# Mutating an antibody Fv against an HPr domain-containing protein

The target was an HPr domain-containing protein: MANANNAAIVEISQTANKFRSSIVLQYDNKYIDVKSILGLFTTLLTTSNYDLHVHGPDAEEAKAAMAEVFQKHGLTINSIQD

The starting Fv, with heavy (H:) and light (L:) chains each numbered sequentially and target residues left unprefixed: VH: EVQLQESGPSLVKPSQTLSLTCSVTGDSVSKRRWSWIRKFPGNKLEYMGYIDYDGNTYYHPSLKSRISITRDTSKNQYYLQLNSVTTEDTATYYCASYGLSVWGAGTTVTVSS VL: DIVLTQSPATLSVTPGDSVSLSCRASQSVSIRLHWYQQKSHESPRLLIKYSKILASGIPSRFSGSGSGTDFTLSINSVETEDFGMYFCQQSYTTPYTFGGGTKLEIK

Predicted starting complex, target first:
Amino acid sequence: MANANNAAIVEISQTANKFRSSIVLQYDNKYIDVKSILGLFTTLLTTSNYDLHVHGPDAEEAKAAMAEVFQKHGLTINSIQD
Amino acid sequence: EVQLQESGPSLVKPSQTLSLTCSVTGDSVSKRRWSWIRKFPGNKLEYMGYIDYDGNTYYHPSLKSRISITRDTSKNQYYLQLNSVTTEDTATYYCASYGLSVWGAGTTVTVSS
Amino acid sequence: DIVLTQSPATLSVTPGDSVSLSCRASQSVSIRLHWYQQKSHESPRLLIKYSKILASGIPSRFSGSGSGTDFTLSINSVETEDFGMYFCQQSYTTPYTFGGGTKLEIK
């Protein structure tokens, strides 16, 4: 079973919570609020590609921050879109 | 589908002000960051600046004394004004959306006496 | 300002060849490096954002790699519609800057 470590989940959620924009992770028809540490923790993170949806007034900075924090933890983003 | 289209004069005399309009359809000018980019003869691209969702602007330092980016939310347009142009401002001007993912068709402006 | 140096300036290939285009930054830009294609008489088209993330609608024969200062755009099996100019652009620090471009042309 592939799992992201707890440090990755915490940092991703903390990073997302710096922004006003909505940040949603899509994987295999599941939609997870990236700002929810419980949502990330209780949802299986895998080695598969993820799609991110980012909407809001600071979306451009949020997209950059998400790309960086996912890369830091070896997680692959397939797309980042509005 | 977001679309952008530049409009304005194709010929401007030195020392005059270049004024361009970007018309946006499929999204709101007030809800995103919108940019101006230009491409000089010889394929050199320059990021000129942006206007953000809240109306705050960023300008390239070399242009800061002569550039203005504004918007009109009721017309869903944003604008470039470049004062005191010289022949070195001859370029194709593009408007572009958030993350430079959607570009206008571009408008070529020649600065010549 | 961060200078992006693209090489080669011109790359002549036959359709079906696989190619790699280089972009080198004068200082680290992390992964905030983006690739654009511009064909004759067209506006630029975003290909790759954040070094390796494919933009919407871009064919999977395009891929990107790198972080820090050295970045590569790869095209697996070049198609006739791929000929044109390719630019890299950094968004790590203002002023945002573009590379000088690589021309991909038919041999």
């Amino acid at each position: 079973m592939a799992n992201a470590n707890n440090a990755a989940i915490v940092e991703i959620s903390q990073t997302a919570n710096k922004f006003r924009s909505s940040i949603v992770l899509q994987y295999d028809n599941k939609y997870i609020d990236v700002k929810s540490i419980l949502g990330l923790f209780t949802t299986l993170l895998t080695t598969s590609n993820y799609d991110l949806h980012v909407h809001g007034p600071d979306a451009e900075e949020a997209k950059a921050a998400m790309a960086e924090v996912f890369q830091k933890h070896g997680l692959t983003i397939n797309s980042i879109q509005d | 589908e977001v679309q952008l289209q530049e409009s304005g004069p194709s010929l401007v005399k030195p020392s005059q002000t270049l004024s361009l309009t970007c018309s946006v359809t499929g999204d709101s000018v007030s809800k995103r960051r919108w940019s101006w980019i230009r491409k000089f003869p010889g394929n050199k691209l320059e990021y000129m600046g942006y206007i953000d969702y809240d109306g705050n602007t960023y300008y390239h330092p070399s242009l800061k004394s002569r550039i203005s980016i504004t918007r009109d939310t009721s017309k869903n347009q944003y604008y470039l004004q470049l004062n005191s142009v010289t022949t070195e401002d001859t370029a194709t001007y593009y408007c572009a959306s958030y993350g430079l993912s959607v570009w206008g068709a571009g408008t070529t402006v020649t600065v010549s006496s | 300002d961060i200078v992006l140096t693209q090489s080669p300036a011109t790359l002549s290939v036959t359709p079906g060849d696989s190619v790699s285009l280089s972009c080198r930054a004068s200082q680290s830009v992390s992964i905030r490096l983006h690739w654009y294609q511009q064909k004759s008489h067209e506006s630029p088209r975003l290909l790759i954002k954040y070094s390796k993330i494919l933009a919407s609608g871009i064919p999977s024969r395009f891929s990107g790699s790198g972080s820090g200062t050295d970045f590569t755009l790869s095209i697996n099996s070049v198609e006739t519609e791929d000929f044109g100019m390719y630019f890299c652009q950094q968004s790590y620090t203002t002023p945002y800057t573009f590379g000088g471009g690589t021309k991909l042309e038919i041999k």

All complexes here were modelled, so both structures and binding outcomes are predictions rather than measurements.

## The target helix and the neighbouring strand

The first mutant, L:R32K in CDR-L1, scored below the starting design. The arginine had rested against E68 on the target helix and formed a salt bridge with it. Lysine kept the bridge but lost the packing, which suggested that the broad, flat guanidinium group supplied useful surface as well as charge.

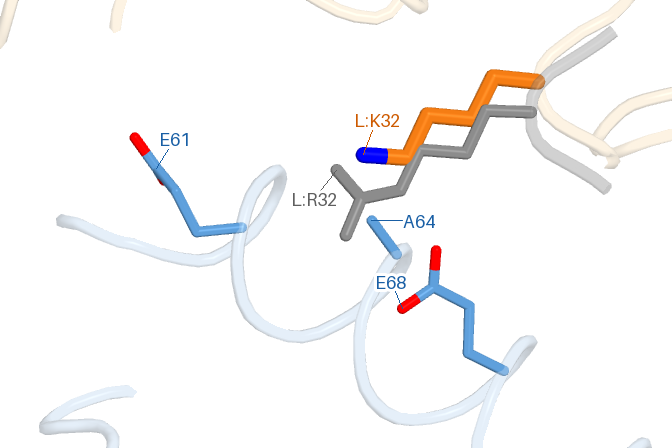
L:R32K near E61, A64 and E68, with the old side chain in gray, the new one in orange and target residues in blue. Only one of the repeated predictions is pictured each time, with dashes for its possible hydrogen bonds; the text follows the consensus of the predictions, so the two can differ.

With H:D52I+H:Y98E+H:G99K, the modelled interaction became far weaker. Beforehand, H:D52 in CDR-H2 had made no lasting contact, while in CDR-H3, H:Y98 had leaned on E60 and H:G99 had just grazed it. The mutant could not be placed reliably on the target. A new glutamate beside E60 might have been repelled, but the three mutations could not be separated here.

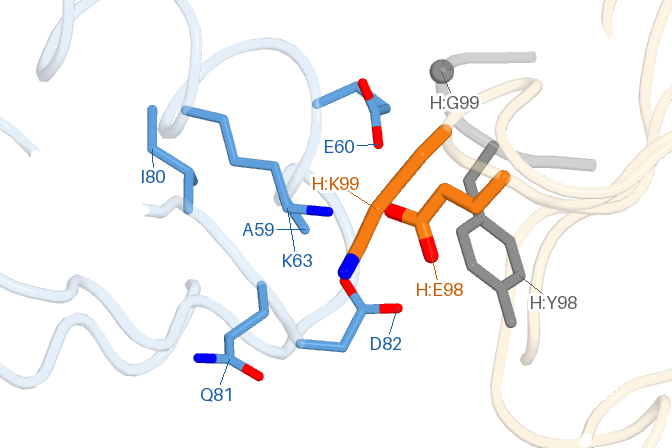
H:Y98E and H:G99K with the target residues around E60, K63 and D82.

L:Y50A was expected to be a much weaker binder than the starting design. This CDR-L2 tyrosine had lain across K63, A64 and A67 of the helix and I80 of the strand, with a hydrogen bond to the A64 backbone. Alanine left the complex without a dependable pose, probably because a methyl group could not cover the surface that the ring had spanned.

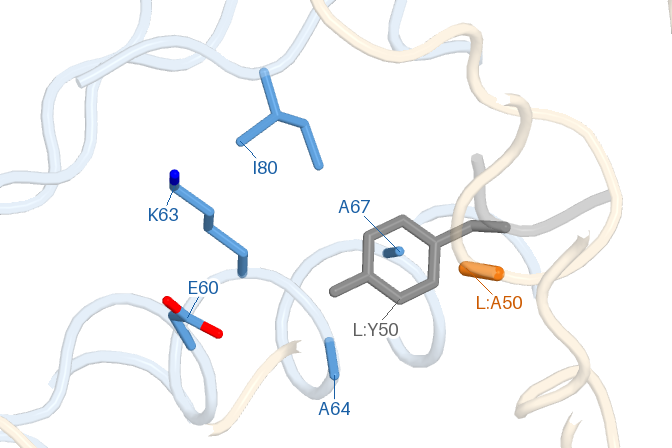
L:Y50A beside E60, K63, A64, A67 and I80.

On its own, H:G99K scored far below the starting design, again with no trustworthy placement. It was therefore sufficient for a large loss, though the other mutations in the triple mutant might also have hurt. Since the glycine had hardly touched E60, I inferred that the loop needed its small size or backbone freedom, and that an opposite charge could not compensate.

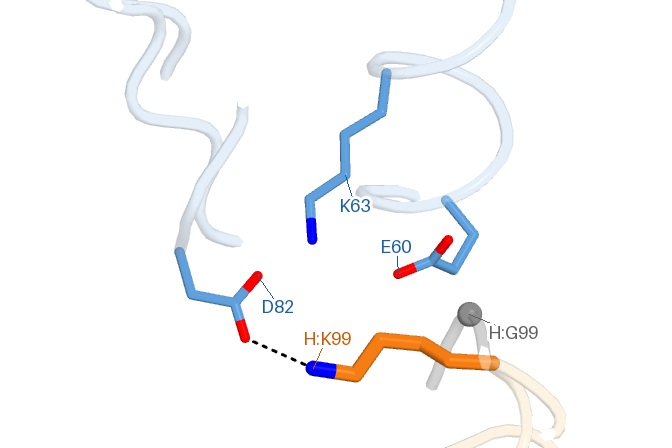
H:G99K in the vicinity of E60, K63 and D82.

The modelled interaction weakened with L:I53T. The CDR-L2 isoleucine had nestled against I77, S79 and I80, whereas the smaller, more polar threonine reached only S79. Framework residue L:K49 also came close to the similarly charged K63. Losing hydrophobic contact with the target's isoleucines was the simplest explanation, and the starting design remained the current lead.

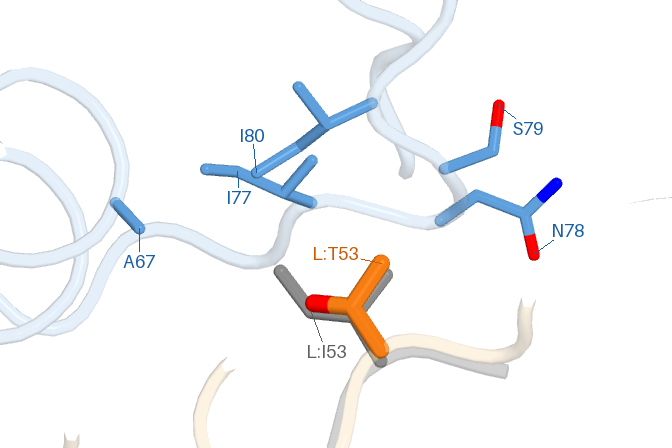
L:I53T next to A67 and the stretch from I77 to I80.

## Around K63 and D82

H:K31E+L:K49R scored above the starting design and became the current lead. H:K31 in CDR-H1 had lacked a stable partner, and the glutamate only brushed G56 and P57. L:K49 had donated a hydrogen bond to the I80 backbone, while the arginine instead sat near the positive K63. H:Y98 also lost its contact with E60. These changes did not explain the gain, and neither mutation could be credited individually.

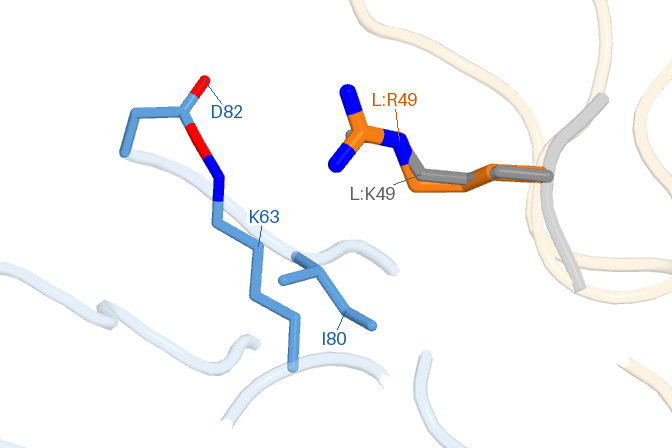
L:K49R with K63, I80 and D82.

Adding H:Y98R made the modelled interaction stronger, and this mutation was carried forward too. In the current lead the tyrosine had been lying against D82, and arginine did the same, with no new salt bridge evident. A positive side chain plausibly suited the acidic surroundings of D82 and E60, although the direct contacts did not establish that.

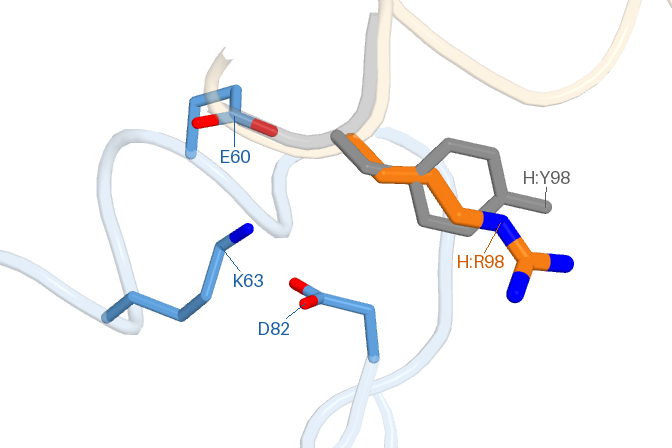
H:Y98R among E60, K63 and D82.

## CDR-H2 and the P57 loop

H:D54E scored about level with the current lead and was not kept. The aspartate had made no persistent contact, while the longer glutamate reached R20 and formed a salt bridge. H:D52 was also no longer close to the like-charged E61. Both changes looked favorable, but an exposed ion pair often only repays the cost of shedding water and ordering its side chains.

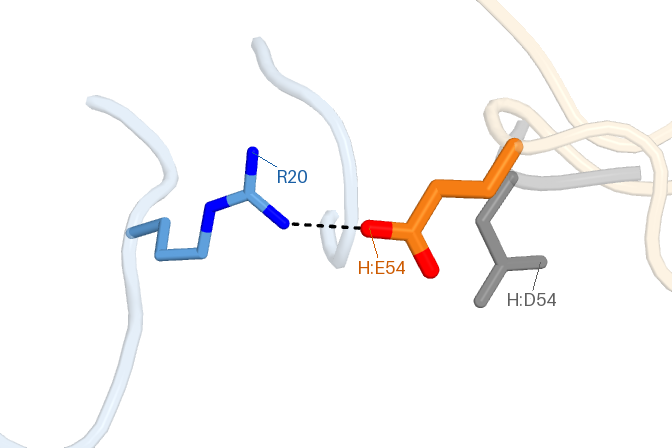
H:D54E opposite R20.

The triple mutant H:Y53V+H:N56D+L:K52T was expected to be a stronger binder and took over as the current lead. Valine sat against P57 as the tyrosine had, so that contact did not require an aromatic ring. Position H:56 had no regular partner before or after, and threonine in CDR-L2 gave up the faint touch of L:K52 on Q71. The contacts offered no clear source for the improvement.

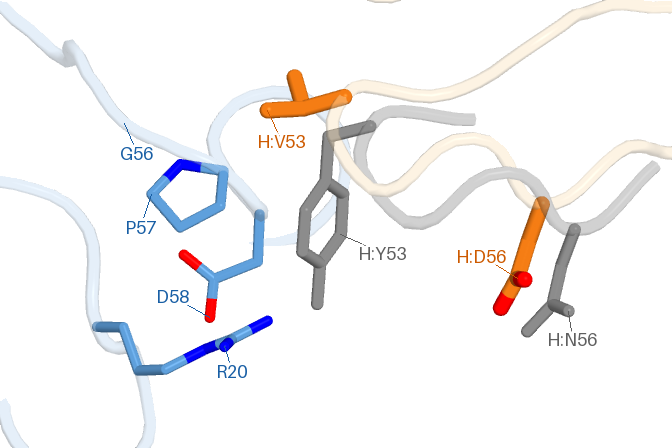
H:Y53V and H:N56D near R20, G56, P57 and D58.

H:R33K+H:V53I fell far below the current lead in score. H:R33 in CDR-H1 had pressed against E60 while forming a salt bridge with E61, and lysine retained only the bridge. Isoleucine still met P57, and H:D52 was no longer near E61. The lost E60 contact echoed the earlier lysine replacement at L:32, though extra bulk at H:53 could also have contributed.

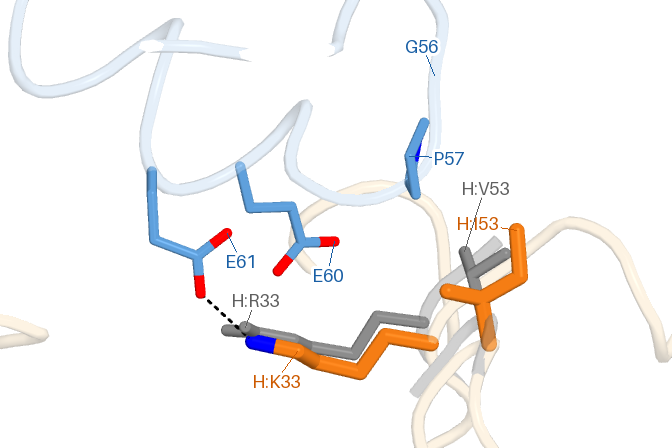
H:R33K and H:V53I facing G56, P57, E60 and E61.

## Along the helix from E60 to Q71

For H:S101R+L:I31F, the modelled interaction was weaker than in the current lead. L:I31 in CDR-L1 had fitted against A67, E68 and Q71, but phenylalanine touched only Q71. In CDR-H3, H:S101 had skimmed D82, and arginine found no steady partner. New hydrogen bonds to Q71 from L:T52 and the L:Y50 backbone did not make up the difference. The ring may have fitted the helix poorly, but it was not tested alone.

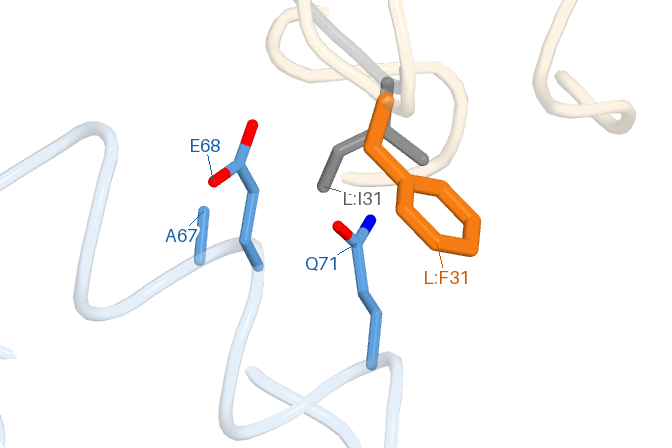
L:I31F alongside A67, E68 and Q71.

H:R33Y was expected to be a far weaker binder. Tyrosine preserved the packing against E60 but could not form the salt bridge with E61. The backbone hydrogen bond from H:G99 to E60 and a salt bridge that L:R49 had by then formed with D82 also disappeared, as did the proximity of H:D52 to E61. Taken with the lysine-containing mutant, this suggested that H:33 needed both the charge and the shape of arginine.

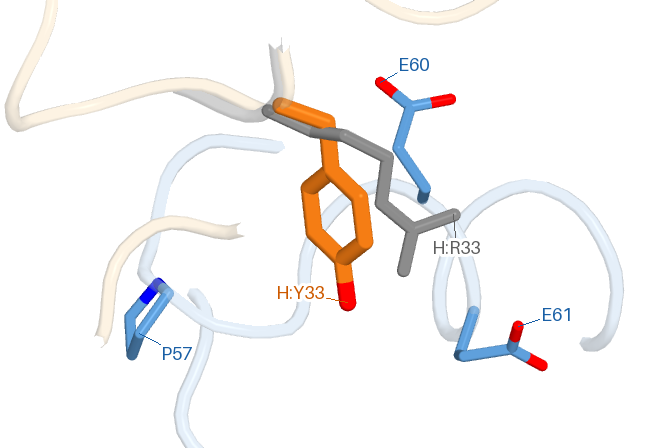
H:R33Y with P57, E60 and E61.

L:R32K, repeated in the current lead, again weakened the modelled interaction. Here arginine had contacted A64 as well as E68, and lysine kept the packing and salt bridge at E68 but lost A64. The details differed from the first mutant, yet both times the ion pair survived while some contact with the helix was lost, which pointed to arginine's larger surface.

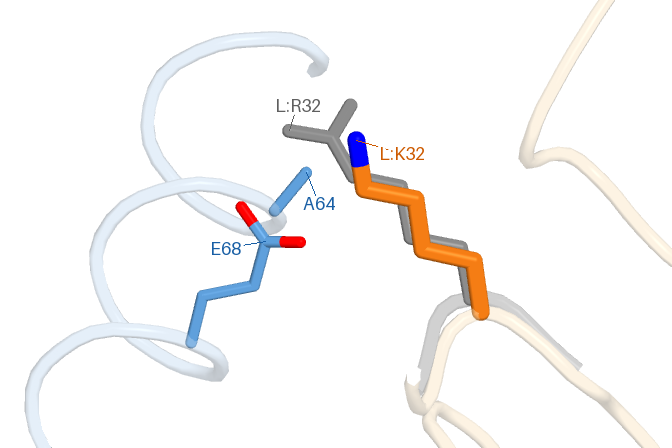
L:R32K against A64 and E68.

L:Y50F left the score essentially unchanged, and tyrosine was retained. Phenylalanine covered K63, A64, A67 and I80 just as before, giving up only the hydrogen bond to the A64 backbone. Set beside the alanine mutant, this indicated that the ring did most of the work and the hydroxyl added little.

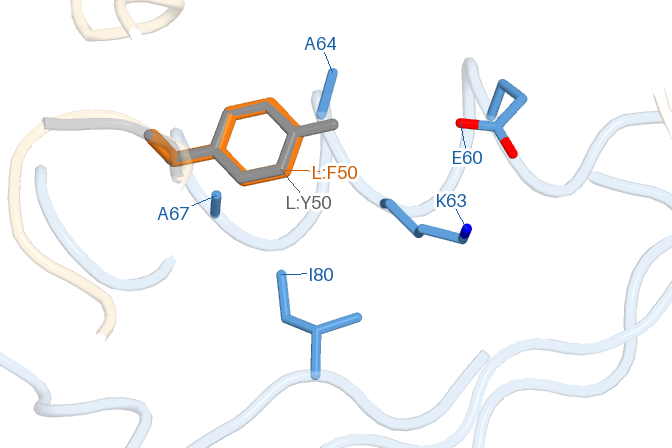
L:Y50F amid E60, K63, A64, A67 and I80.

## From the P57 loop to I80 and D82

The modelled interaction grew much weaker with H:R33A+H:S101I+L:R49V. Alanine abandoned E60 and E61, valine lost the arginine's contacts with I80 and D82, and isoleucine traded a glancing touch on D82 for one on K63. H:R98 shifted from D82 to E60, and the H:G99 hydrogen bond was lost. Neither new salt bridges, from H:R32 to D82 and H:D54 to R20, nor relief of the like-charge pairings at E61 and K63 compensated. Removing H:R33 was a likely cause, given the tyrosine result, but was not isolated.

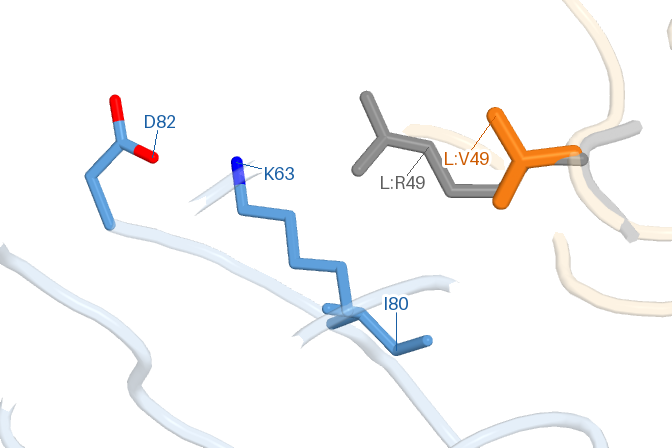
L:R49V near K63, I80 and D82.

H:R32Y+H:V53L scored below the current lead. H:R32 in CDR-H1 had hydrogen-bonded to the D82 backbone, whereas tyrosine lay against H55. Leucine extended the P57 contact to G56, but H:G99 lost its hydrogen bond to E60 and L:R49 came away from I80. The added packing seemed to come at the expense of the fit elsewhere, and either mutation could have been responsible.

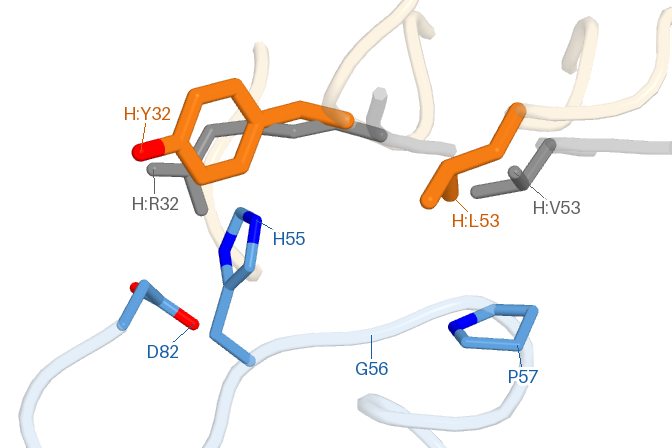
H:V53L and H:R32Y with H55, G56, P57 and D82.

L:Y50K was expected to be a much weaker binder than the current lead. Where tyrosine had joined the helix to I80, lysine yielded no convincing pose. A flexible, charged chain was probably a poor cover for this largely nonpolar patch, especially next to K63. Of the residues tried here, only the aromatic ones held up.

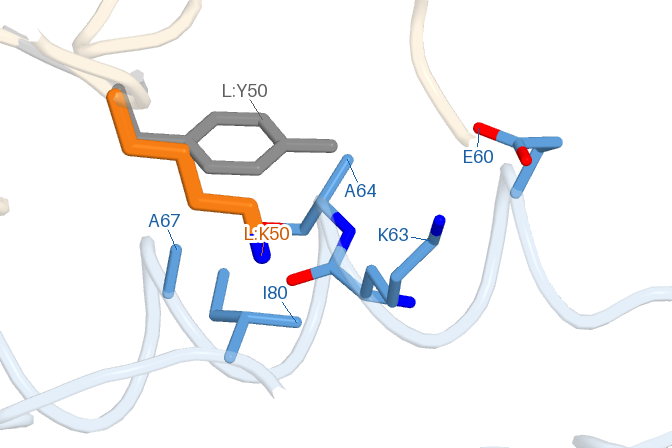
L:Y50K, overlaid on the pose of the current lead, with E60, K63, A64, A67 and I80.

With L:R49Q, the modelled interaction stayed about as strong, and the mutation was not adopted. Arginine had touched I80 and paired with D82, but had also sat near K63. Glutamine shed both charge interactions and only grazed I80, while H:R32 gained a salt bridge with D82 and a hydrogen bond to H55. These changes may have cancelled out; in any case, arginine was not essential here.

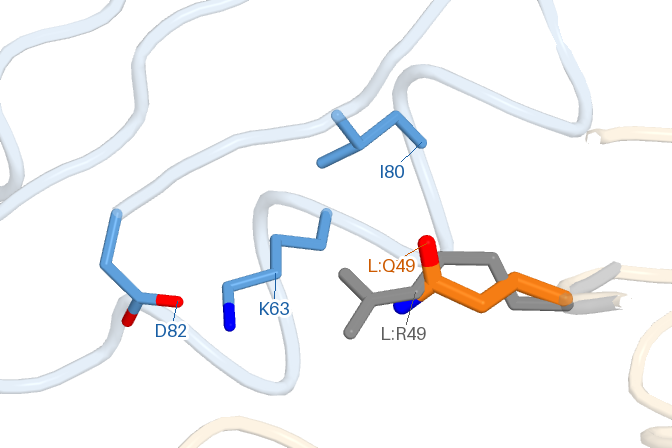
L:R49Q beside K63, I80 and D82.

## The complete interface

The best design overall carried H:K31E+H:Y53V+H:N56D+H:Y98R+L:K49R+L:K52T. It scored far above the starting design, and its interface was modelled with confidence.

Its sequence was: VH: EVQLQESGPSLVKPSQTLSLTCSVTGDSVSERRWSWIRKFPGNKLEYMGYIDVDGDTYYHPSLKSRISITRDTSKNQYYLQLNSVTTEDTATYYCASRGLSVWGAGTTVTVSS VL: DIVLTQSPATLSVTPGDSVSLSCRASQSVSIRLHWYQQKSHESPRLLIRYSTILASGIPSRFSGSGSGTDFTLSINSVETEDFGMYFCQQSYTTPYTFGGGTKLEIK

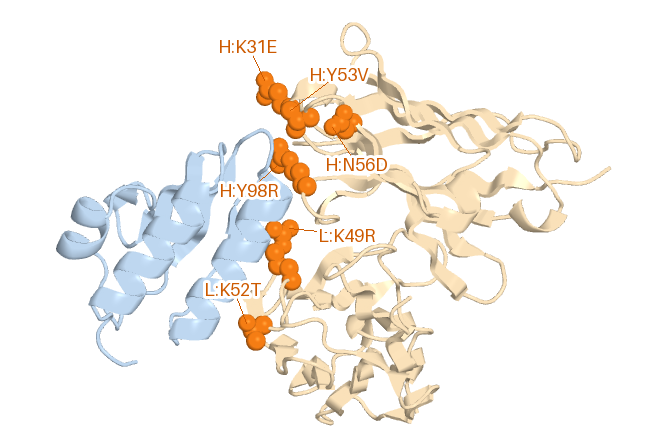
The whole final complex, with the target in pale blue, the binder in pale orange and side chains that differ from the start as orange spheres.

The predictions favored a hydrophobic centre flanked by arginines. At the centre, L:50 needed an aromatic ring, tyrosine or phenylalanine, over K63, A64, A67 and I80, and L:53 did better with isoleucine than threonine against I77 and I80. On the acidic flanks, arginine was preferred at H:33 for E60 and E61, at L:32 for A64 and E68, and over tyrosine at H:98 near D82. Glycine was the safe choice at H:99, its backbone bonded to E60.

Support for isoleucine at L:31, arginine at H:32 and compact valine at H:53 was less direct, since those positions changed only in combined mutants. L:49 accepted glutamine, and the extra salt bridge from H:54 to R20 brought no predicted benefit. The changes to avoid were removing the L:50 ring, making L:53 smaller and polar, putting lysine at H:99, and replacing the helix-facing arginines, even with a residue of the same charge.